The starting design was a nanobody modelled against a DUF6894 domain-containing protein from Bradyrhizobium, with all three of its CDR loops touching the target.

The target: MPRYYFDTSDNEKFVPDDVGVEIASFEDVKREASRAMADFAKDVLPGSVVRTLAIVVRDGGGPVLRVGLRFEIEHAAVR

The starting nanobody: QVQLQESGGGLVQAGGSLRLSCAASGSNILIFLMGWYRQAPGKLRELVAAILIAGSISYADSVKGRFTISRDNAKNTVYLQMNSLKAEDTAVYYCNAQVFVGLELVQYWGQGTQVTVSS

This is the structural model for those sequences.
């Protein structure tokens, strides 16, 4: 069963995954990474003004998927 | 700090059933994976079952069709329903979790619970 590594970033902070997990299919990898991103966003975005999050999935051959999220709050120009 | 508390082990006759539970506790944790490993005397620790945050499941071939893993995300708890138990299922069963603590993916282990199947 292939082993995948889920590296994370939050703006300039980057944290590699040194543990990994075996997942049977790449379709499952996409679903798991997407859900992890959604839960990260729920946890860290409140109070943020501009934030860029990413999960980069690697296998034995290198990166195979990037799940990215860009968040920004803009004030309206008219007031 | 994440703590794993297993329960549900014990002695059971062959053909019987047991249900293991493992609850994860800690502040500011995002549990990516929960699962069960087992180790019998003189053998290496082996994966039994794992379930990920979006519901992807894996089983060891030796337990497929007999064991069922499930997860209650609201309680941070994983369950292993073990049916049709055999003598070769006798082992210490360890809860395992991979948890995002901040950005870091960290692995945690329970203390283990003994399952003994008498023939």
């Amino acid at each position: 069963m292939p082993r995948y590594y889920f590296d994370t970033s939050d703006n300039e902070k980057f944290v590699p995954d040194d543990v990994g997990v075996e997942i049977a299919s790449f379709e499952d990898v996409k679903r798991e990474a997407s859900r992890a991103m959604a839960d990260f966003a729920k946890d860290v975005l409140p109070g943020s003004v501009v934030r860029t999050l990413a999960i980069v999935v690697r296998d034995g051959g290198g990166p195979v998927l990037r799940v990215g999220l860009r968040f920004e709050i803009e004030h309206a120009a008219v007031r | 700090q994440v703590q794993l508390q297993e329960s549900g082990g014990g002695l059971v006759q062959a053909g019987g059933s047991l249900r293991l539970s493992c609850a994860a506790s800690g502040s500011n944790i995002l549990i990516f994976l929960m699962g069960w490993y087992r180790q019998a005397p003189g053998k290496l620790r082996e994966l039994v079952a794992a379930i990920l945050i979006a519901g992807s499941i894996s089983y060891a071939d030796s337990v497929k069709g007999r064991f069922t893993i499930s997860r209650d995300n609201a309680k941070n708890t994983v369950y292993l329903q073990m049916n049709s138990l055999k003598a070769e299922d006798t082992a210490v069963y360890y809860c395992n979790a991979q948890v995002f603590v901040g950005l870091e993916l960290v692995q945690y282990w329970g203390q283990g619970t003994q399952v003994t199947v008498s023939s």

Structures and outcomes alike were computed, so every statement about binding rests on a prediction rather than a measurement. Residues are numbered sequentially along each chain, without an antibody numbering scheme.

The binder's CDR2 lay along a target helix, where the backbone of I53 through S56 hydrogen-bonded to the target's E32. From CDR1, L30 rested against the target's D39 and F40, and F32 against its F6, E32 and A36. CDR3 reached across strands and loops, with L103 making a backbone hydrogen bond to the target's T8. This was the first working design, the one each candidate was built from and compared with until another replaced it.

The first candidate, S58->Y/F100->Y, ranked far worse. The binder's S58 in CDR2 had touched the target's M1, and F100 in CDR3 had lain against its T8 and F40. With the tyrosines, the binder could no longer be placed reliably. One edit added a whole ring and the other only a hydroxyl, but their effects could not be separated.

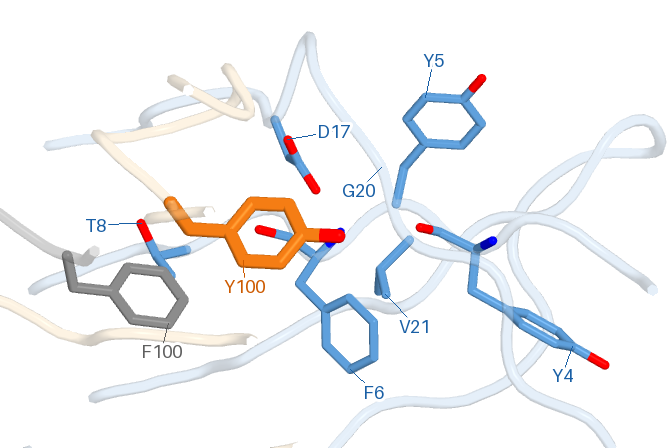
F100->Y laid onto the earlier pose near the target's F6, T8 and D17, with the old side chain gray, the new one orange and target residues blue. Each close-up shows one of several predicted models, with close polar atoms joined by dashes; the text goes by what most predictions agree on, which may be fewer bonds.

L52->R also ranked far worse. This CDR2 leucine had nestled against the target's V21, I23 and E32, and arginine left no dependable model of the complex. Although a glutamate was nearby, the long, charged side chain probably fitted poorly beside the valine and isoleucine.

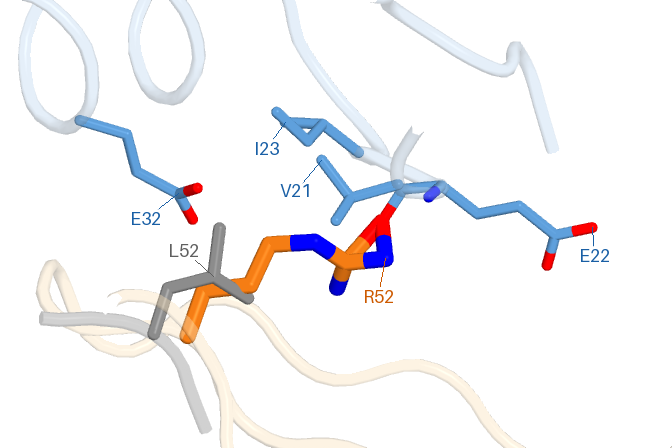
L52->R with the target's V21, I23 and E32.

With F32->V/G102->M, the ranking was again far worse. The edits removed the CDR1 ring that met the target's F6, E32 and A36, and put a long side chain on a CDR3 glycine that had only grazed its F40. The binder's position became uncertain. Lost packing, new crowding or a less flexible loop could each have contributed.

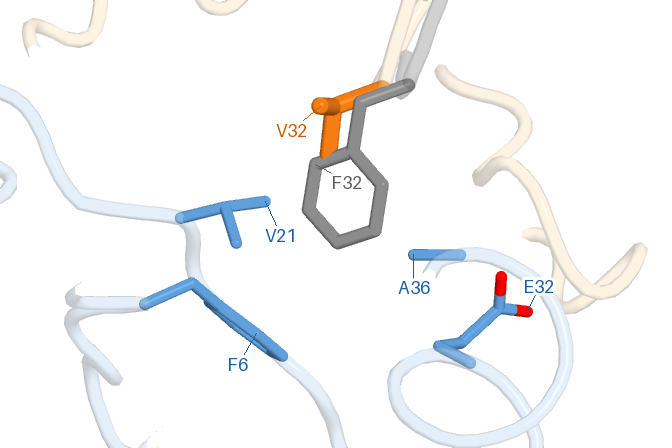
F32->V laid onto the earlier pose, beside the target's F6, V21, E32 and A36.

S56->N, in CDR2, ranked far worse than the working design. The serine had sat against the target's D28 and E32, hydrogen-bonding to E32 through both side chain and backbone. Asparagine can form hydrogen bonds too, yet no trustworthy arrangement emerged. Its longer amide may have been unable to stand in for a hydroxyl so close to the helix.

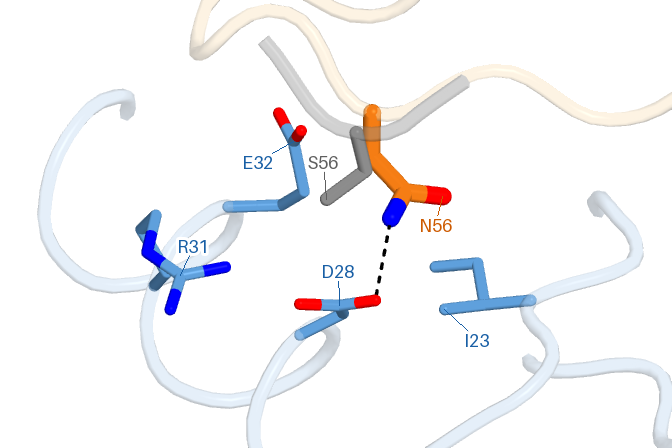
S56->N near the target's D28, R31 and E32.

Next came Q98->Y/F100->R, which ranked far worse. Both positions were in CDR3, where Q98 had hydrogen-bonded to the backbone of the target's G20 and F100 had covered its T8 and F40. The candidate had no well-defined placement. Either the bulk at 98 or the trade of a hydrophobic ring for a charge at 100 might have been responsible.

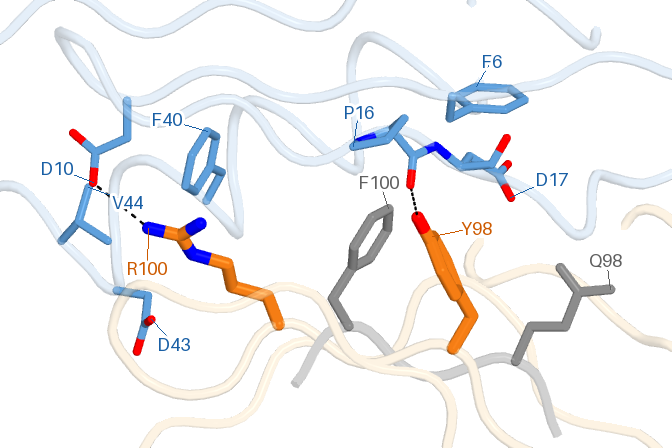
Q98->Y/F100->R among target residues including F6, D17, F40 and D43.

The candidate carrying L52->H ranked far worse as well. Once more the leucine's contacts with the target's V21, I23 and E32 gave way to an uncertain complex. Histidine is shorter than arginine, but flat and polar, so it too was presumably a poor match for this largely hydrophobic spot.

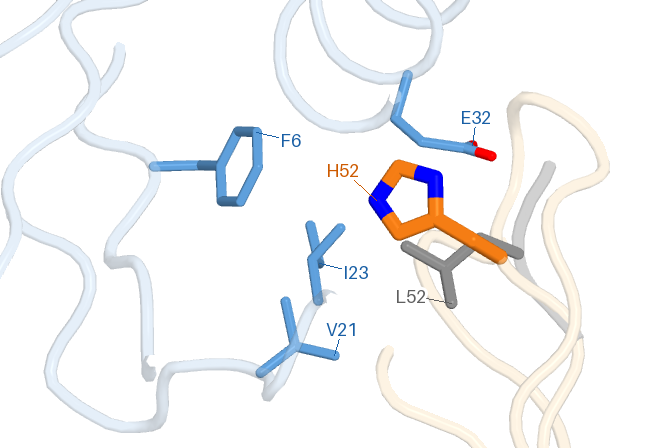
L52->H laid onto the earlier pose, with the target's F6, V21, I23 and E32.

S56->T ranked better and became the working design. Threonine kept the serine's contacts with the target's D28 and E32, including the hydrogen bonds to E32, and added a hydrogen bond to its R31. Unlike asparagine, it holds a hydroxyl at the same distance from the backbone as serine does. Its extra methyl may have helped orient that group toward the helix.

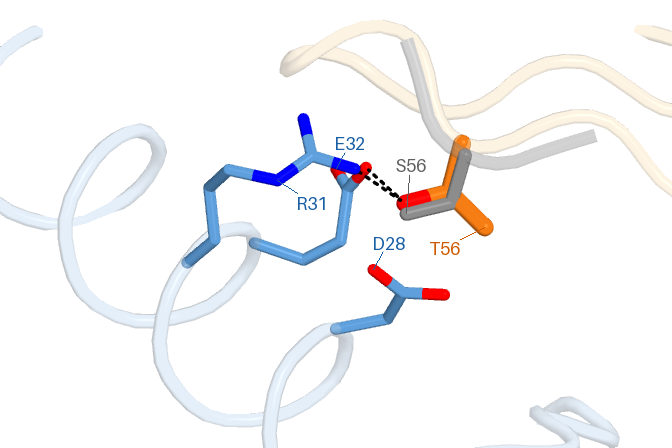
S56->T with the target's D28, R31 and E32.

Built on that design, F32->Y/T56->V ranked far worse. Tyrosine added a hydroxyl to the ring that had met the target's F6, E32 and A36, while valine removed the hydroxyl that had bonded to its R31 and E32. The model no longer settled on a credible complex. Burying a polar group and losing hydrogen bonds were both plausible costs, and the pair could not tell us which mattered.

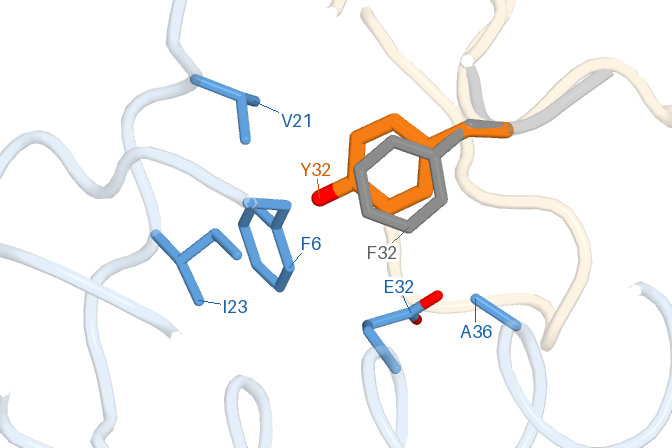
F32->Y laid onto the earlier pose, near the target's F6, V21, I23, E32 and A36.

On its own, F32->L ranked worse. Where phenylalanine had reached the target's F6, E32 and A36, leucine only brushed A36, and the binder's L52 also lost touch with the target's V21. The side chain was still hydrophobic, but apparently lacked the size and shape to fill the space.

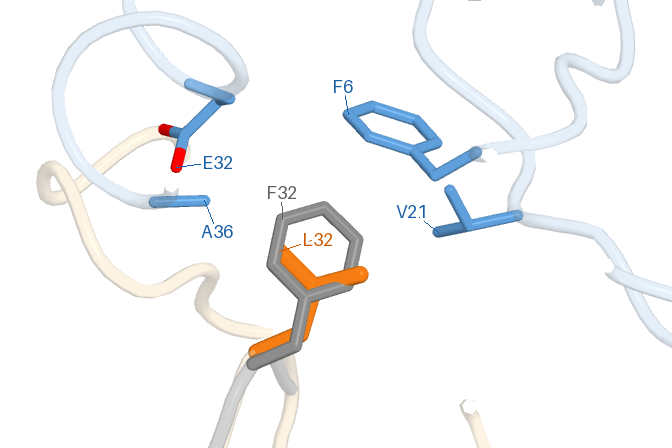
F32->L beside the target's F6, V21, E32 and A36.

The charge reversal E104->R ranked better and was carried forward alongside T56. This CDR3 position leaned on the target's V15 both before and after, so the contacts did not explain the gain. The target's D17 and D18 follow closely in that loop, and a positive charge may have suited the acidic surroundings, though no salt bridge appeared.

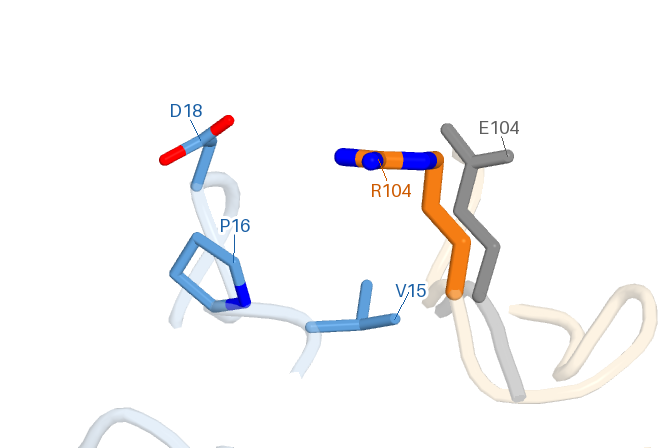
E104->R with the target's V15, P16 and D18.

Against this new working design, F32->I ranked far worse. Isoleucine gave up the contacts with the target's F6 and E32 and scarcely reached A36. Over in CDR3, the binder's L103 stopped packing against the target's T8. Like leucine, isoleucine seemed unable to span the surface the ring had covered.

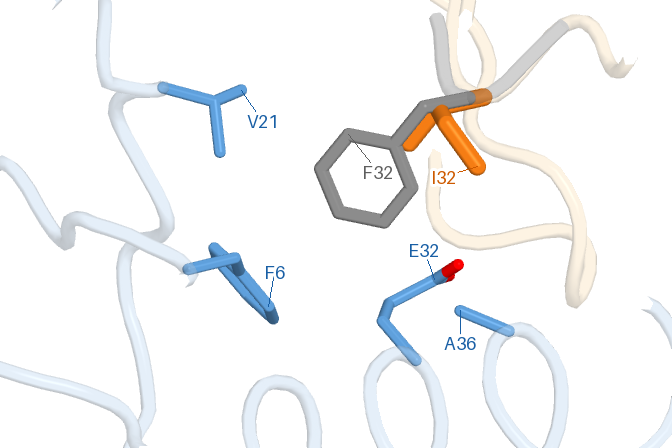
F32->I with the target's F6, V21, E32 and A36.

F32->M, too, came out ranking far worse. Methionine did reach the target's F6 and E32, losing only A36, and the binder's S58 regained a contact with the target's M1 that had lapsed. Such modest changes hardly accounted for the drop. Taken with leucine and isoleucine, the result suggested that a broad, rigid ring offered something a hydrophobic chain could not.

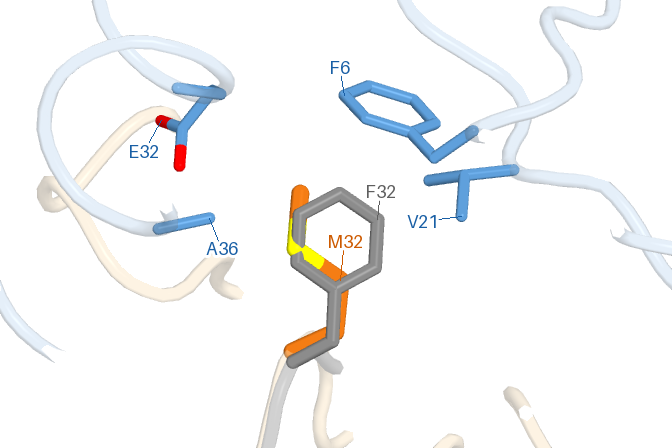
F32->M near the target's F6, V21, E32 and A36.

The conservative edit L52->I ranked far worse. Leucine had fitted against the target's V21, I23 and E32, whereas isoleucine made only glancing contact with V21 and E32. The binder shifted, and its F32 came away from the target's E32. The two side chains differ only in where they branch, so with arginine and histidine in mind, the site appeared to need leucine's shape as well as its hydrophobicity.

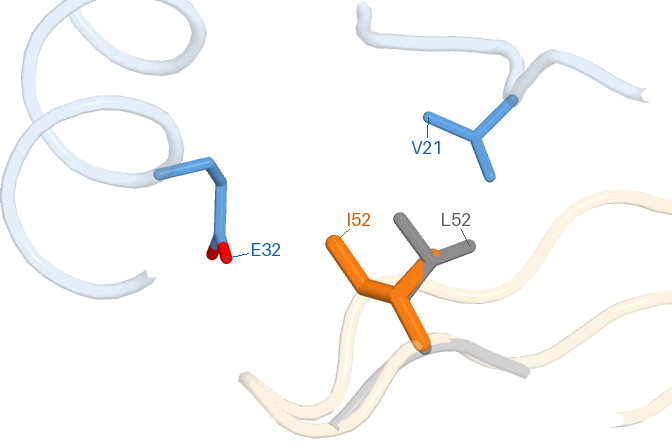
L52->I, with the old binder laid onto the new pose beside the target's V21 and E32.

L30->I/Q98->A ranked better, and both edits joined the working design. In CDR1, isoleucine kept leucine's contacts with the target's D39 and F40. In CDR3, Q98 had by then been touching the target's V19 as well as bonding to the G20 backbone, and alanine surrendered both for a faint touch on V21. Meanwhile the binder's F32 gained the target's V21, its L105 gained V19, and its L33 drew back from V21. A smaller residue at 98 may have let its neighbours settle, but neither edit was tested alone, so the credit belonged to the pair.

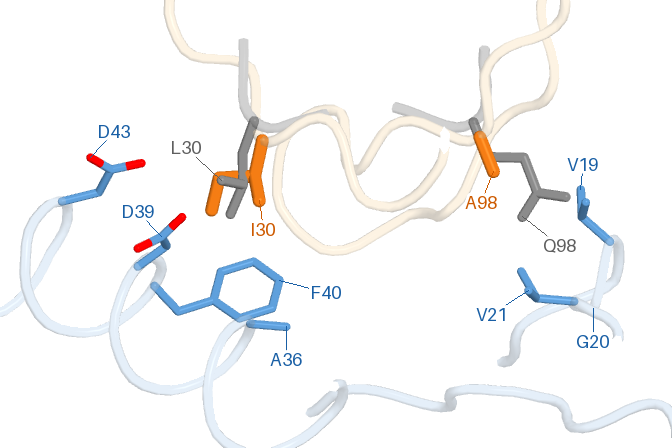
L30->I/Q98->A among the target's V19, G20, V21, D39 and F40.

With L33->K, the ranking stayed about the same, and the working design kept its leucine. Both side chains at this CDR1 position merely skimmed the target's V21, although the binder's L52 lost its own contact with that valine. Position 33 was probably peripheral enough by then to tolerate a charge.

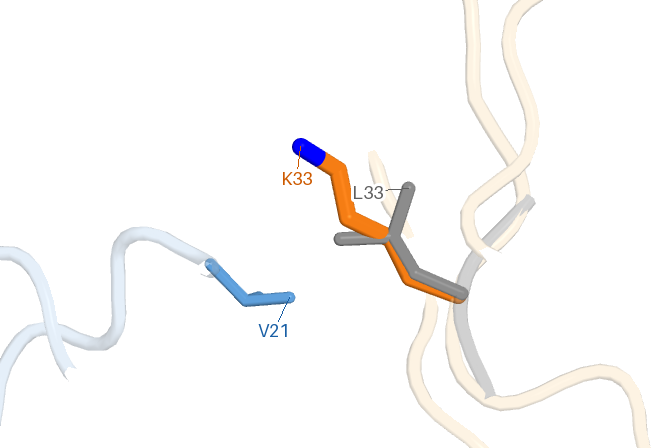
L33->K next to the target's V21.

L105->R ranked far worse. The CDR3 leucine had lain against the target's D17 and V19. Arginine stayed on D17 and formed a salt bridge with it, but lost V19, while the binder's L33 moved back onto the target's V21. An exposed ion pair has to compete with water, and this one probably could not repay the lost hydrophobic contact.

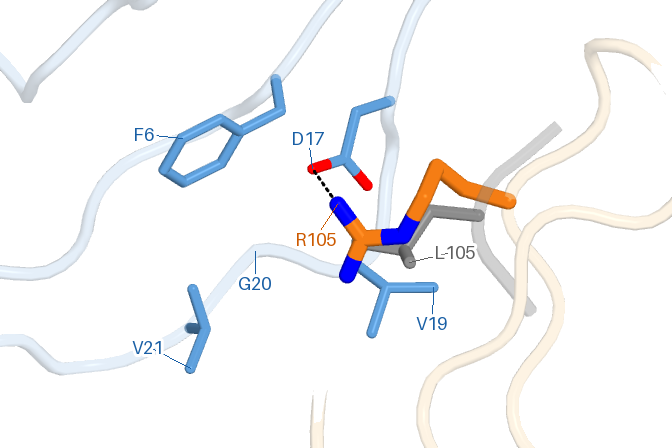
L105->R near the target's D17, V19 and V21.

The best design overall therefore carried L30->I/S56->T/Q98->A/E104->R. It ranked far better than the start, and its interface was predicted with confidence.

Its sequence: QVQLQESGGGLVQAGGSLRLSCAASGSNIIIFLMGWYRQAPGKLRELVAAILIAGTISYADSVKGRFTISRDNAKNTVYLQMNSLKAEDTAVYYCNAAVFVGLRLVQYWGQGTQVTVSS

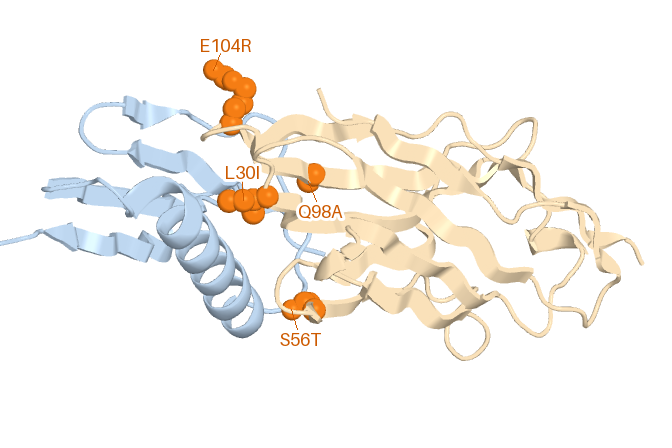
The whole final complex, with the target pale blue, the binder pale orange and the side chains that differ from the start as orange spheres.

So what did this target want from a binder? The predictions favored phenylalanine at binder position 32 and leucine at 52, filling the area around the target's F6, V21, I23 and E32. Along the helix, they favored a small hydroxyl-bearing residue at binder position 56, preferably threonine, bonding to the target's R31 and E32 beside the CDR2 backbone hydrogen bonds. In CDR3, they favored arginine over glutamate at 104, and leucine at 105 against the target's V19. Isoleucine at 30 and alanine at 98 were favored as a pair. The binder's F100 and L103 also carried the modelled interface around the target's T8, though F100 was edited only in combination and L103 never.

The predictions argued against replacing the binder's ring at 32 with an aliphatic chain, altering the shape or polarity of its L52, putting asparagine at 56, or trading the hydrophobic contact at 105 for a salt bridge.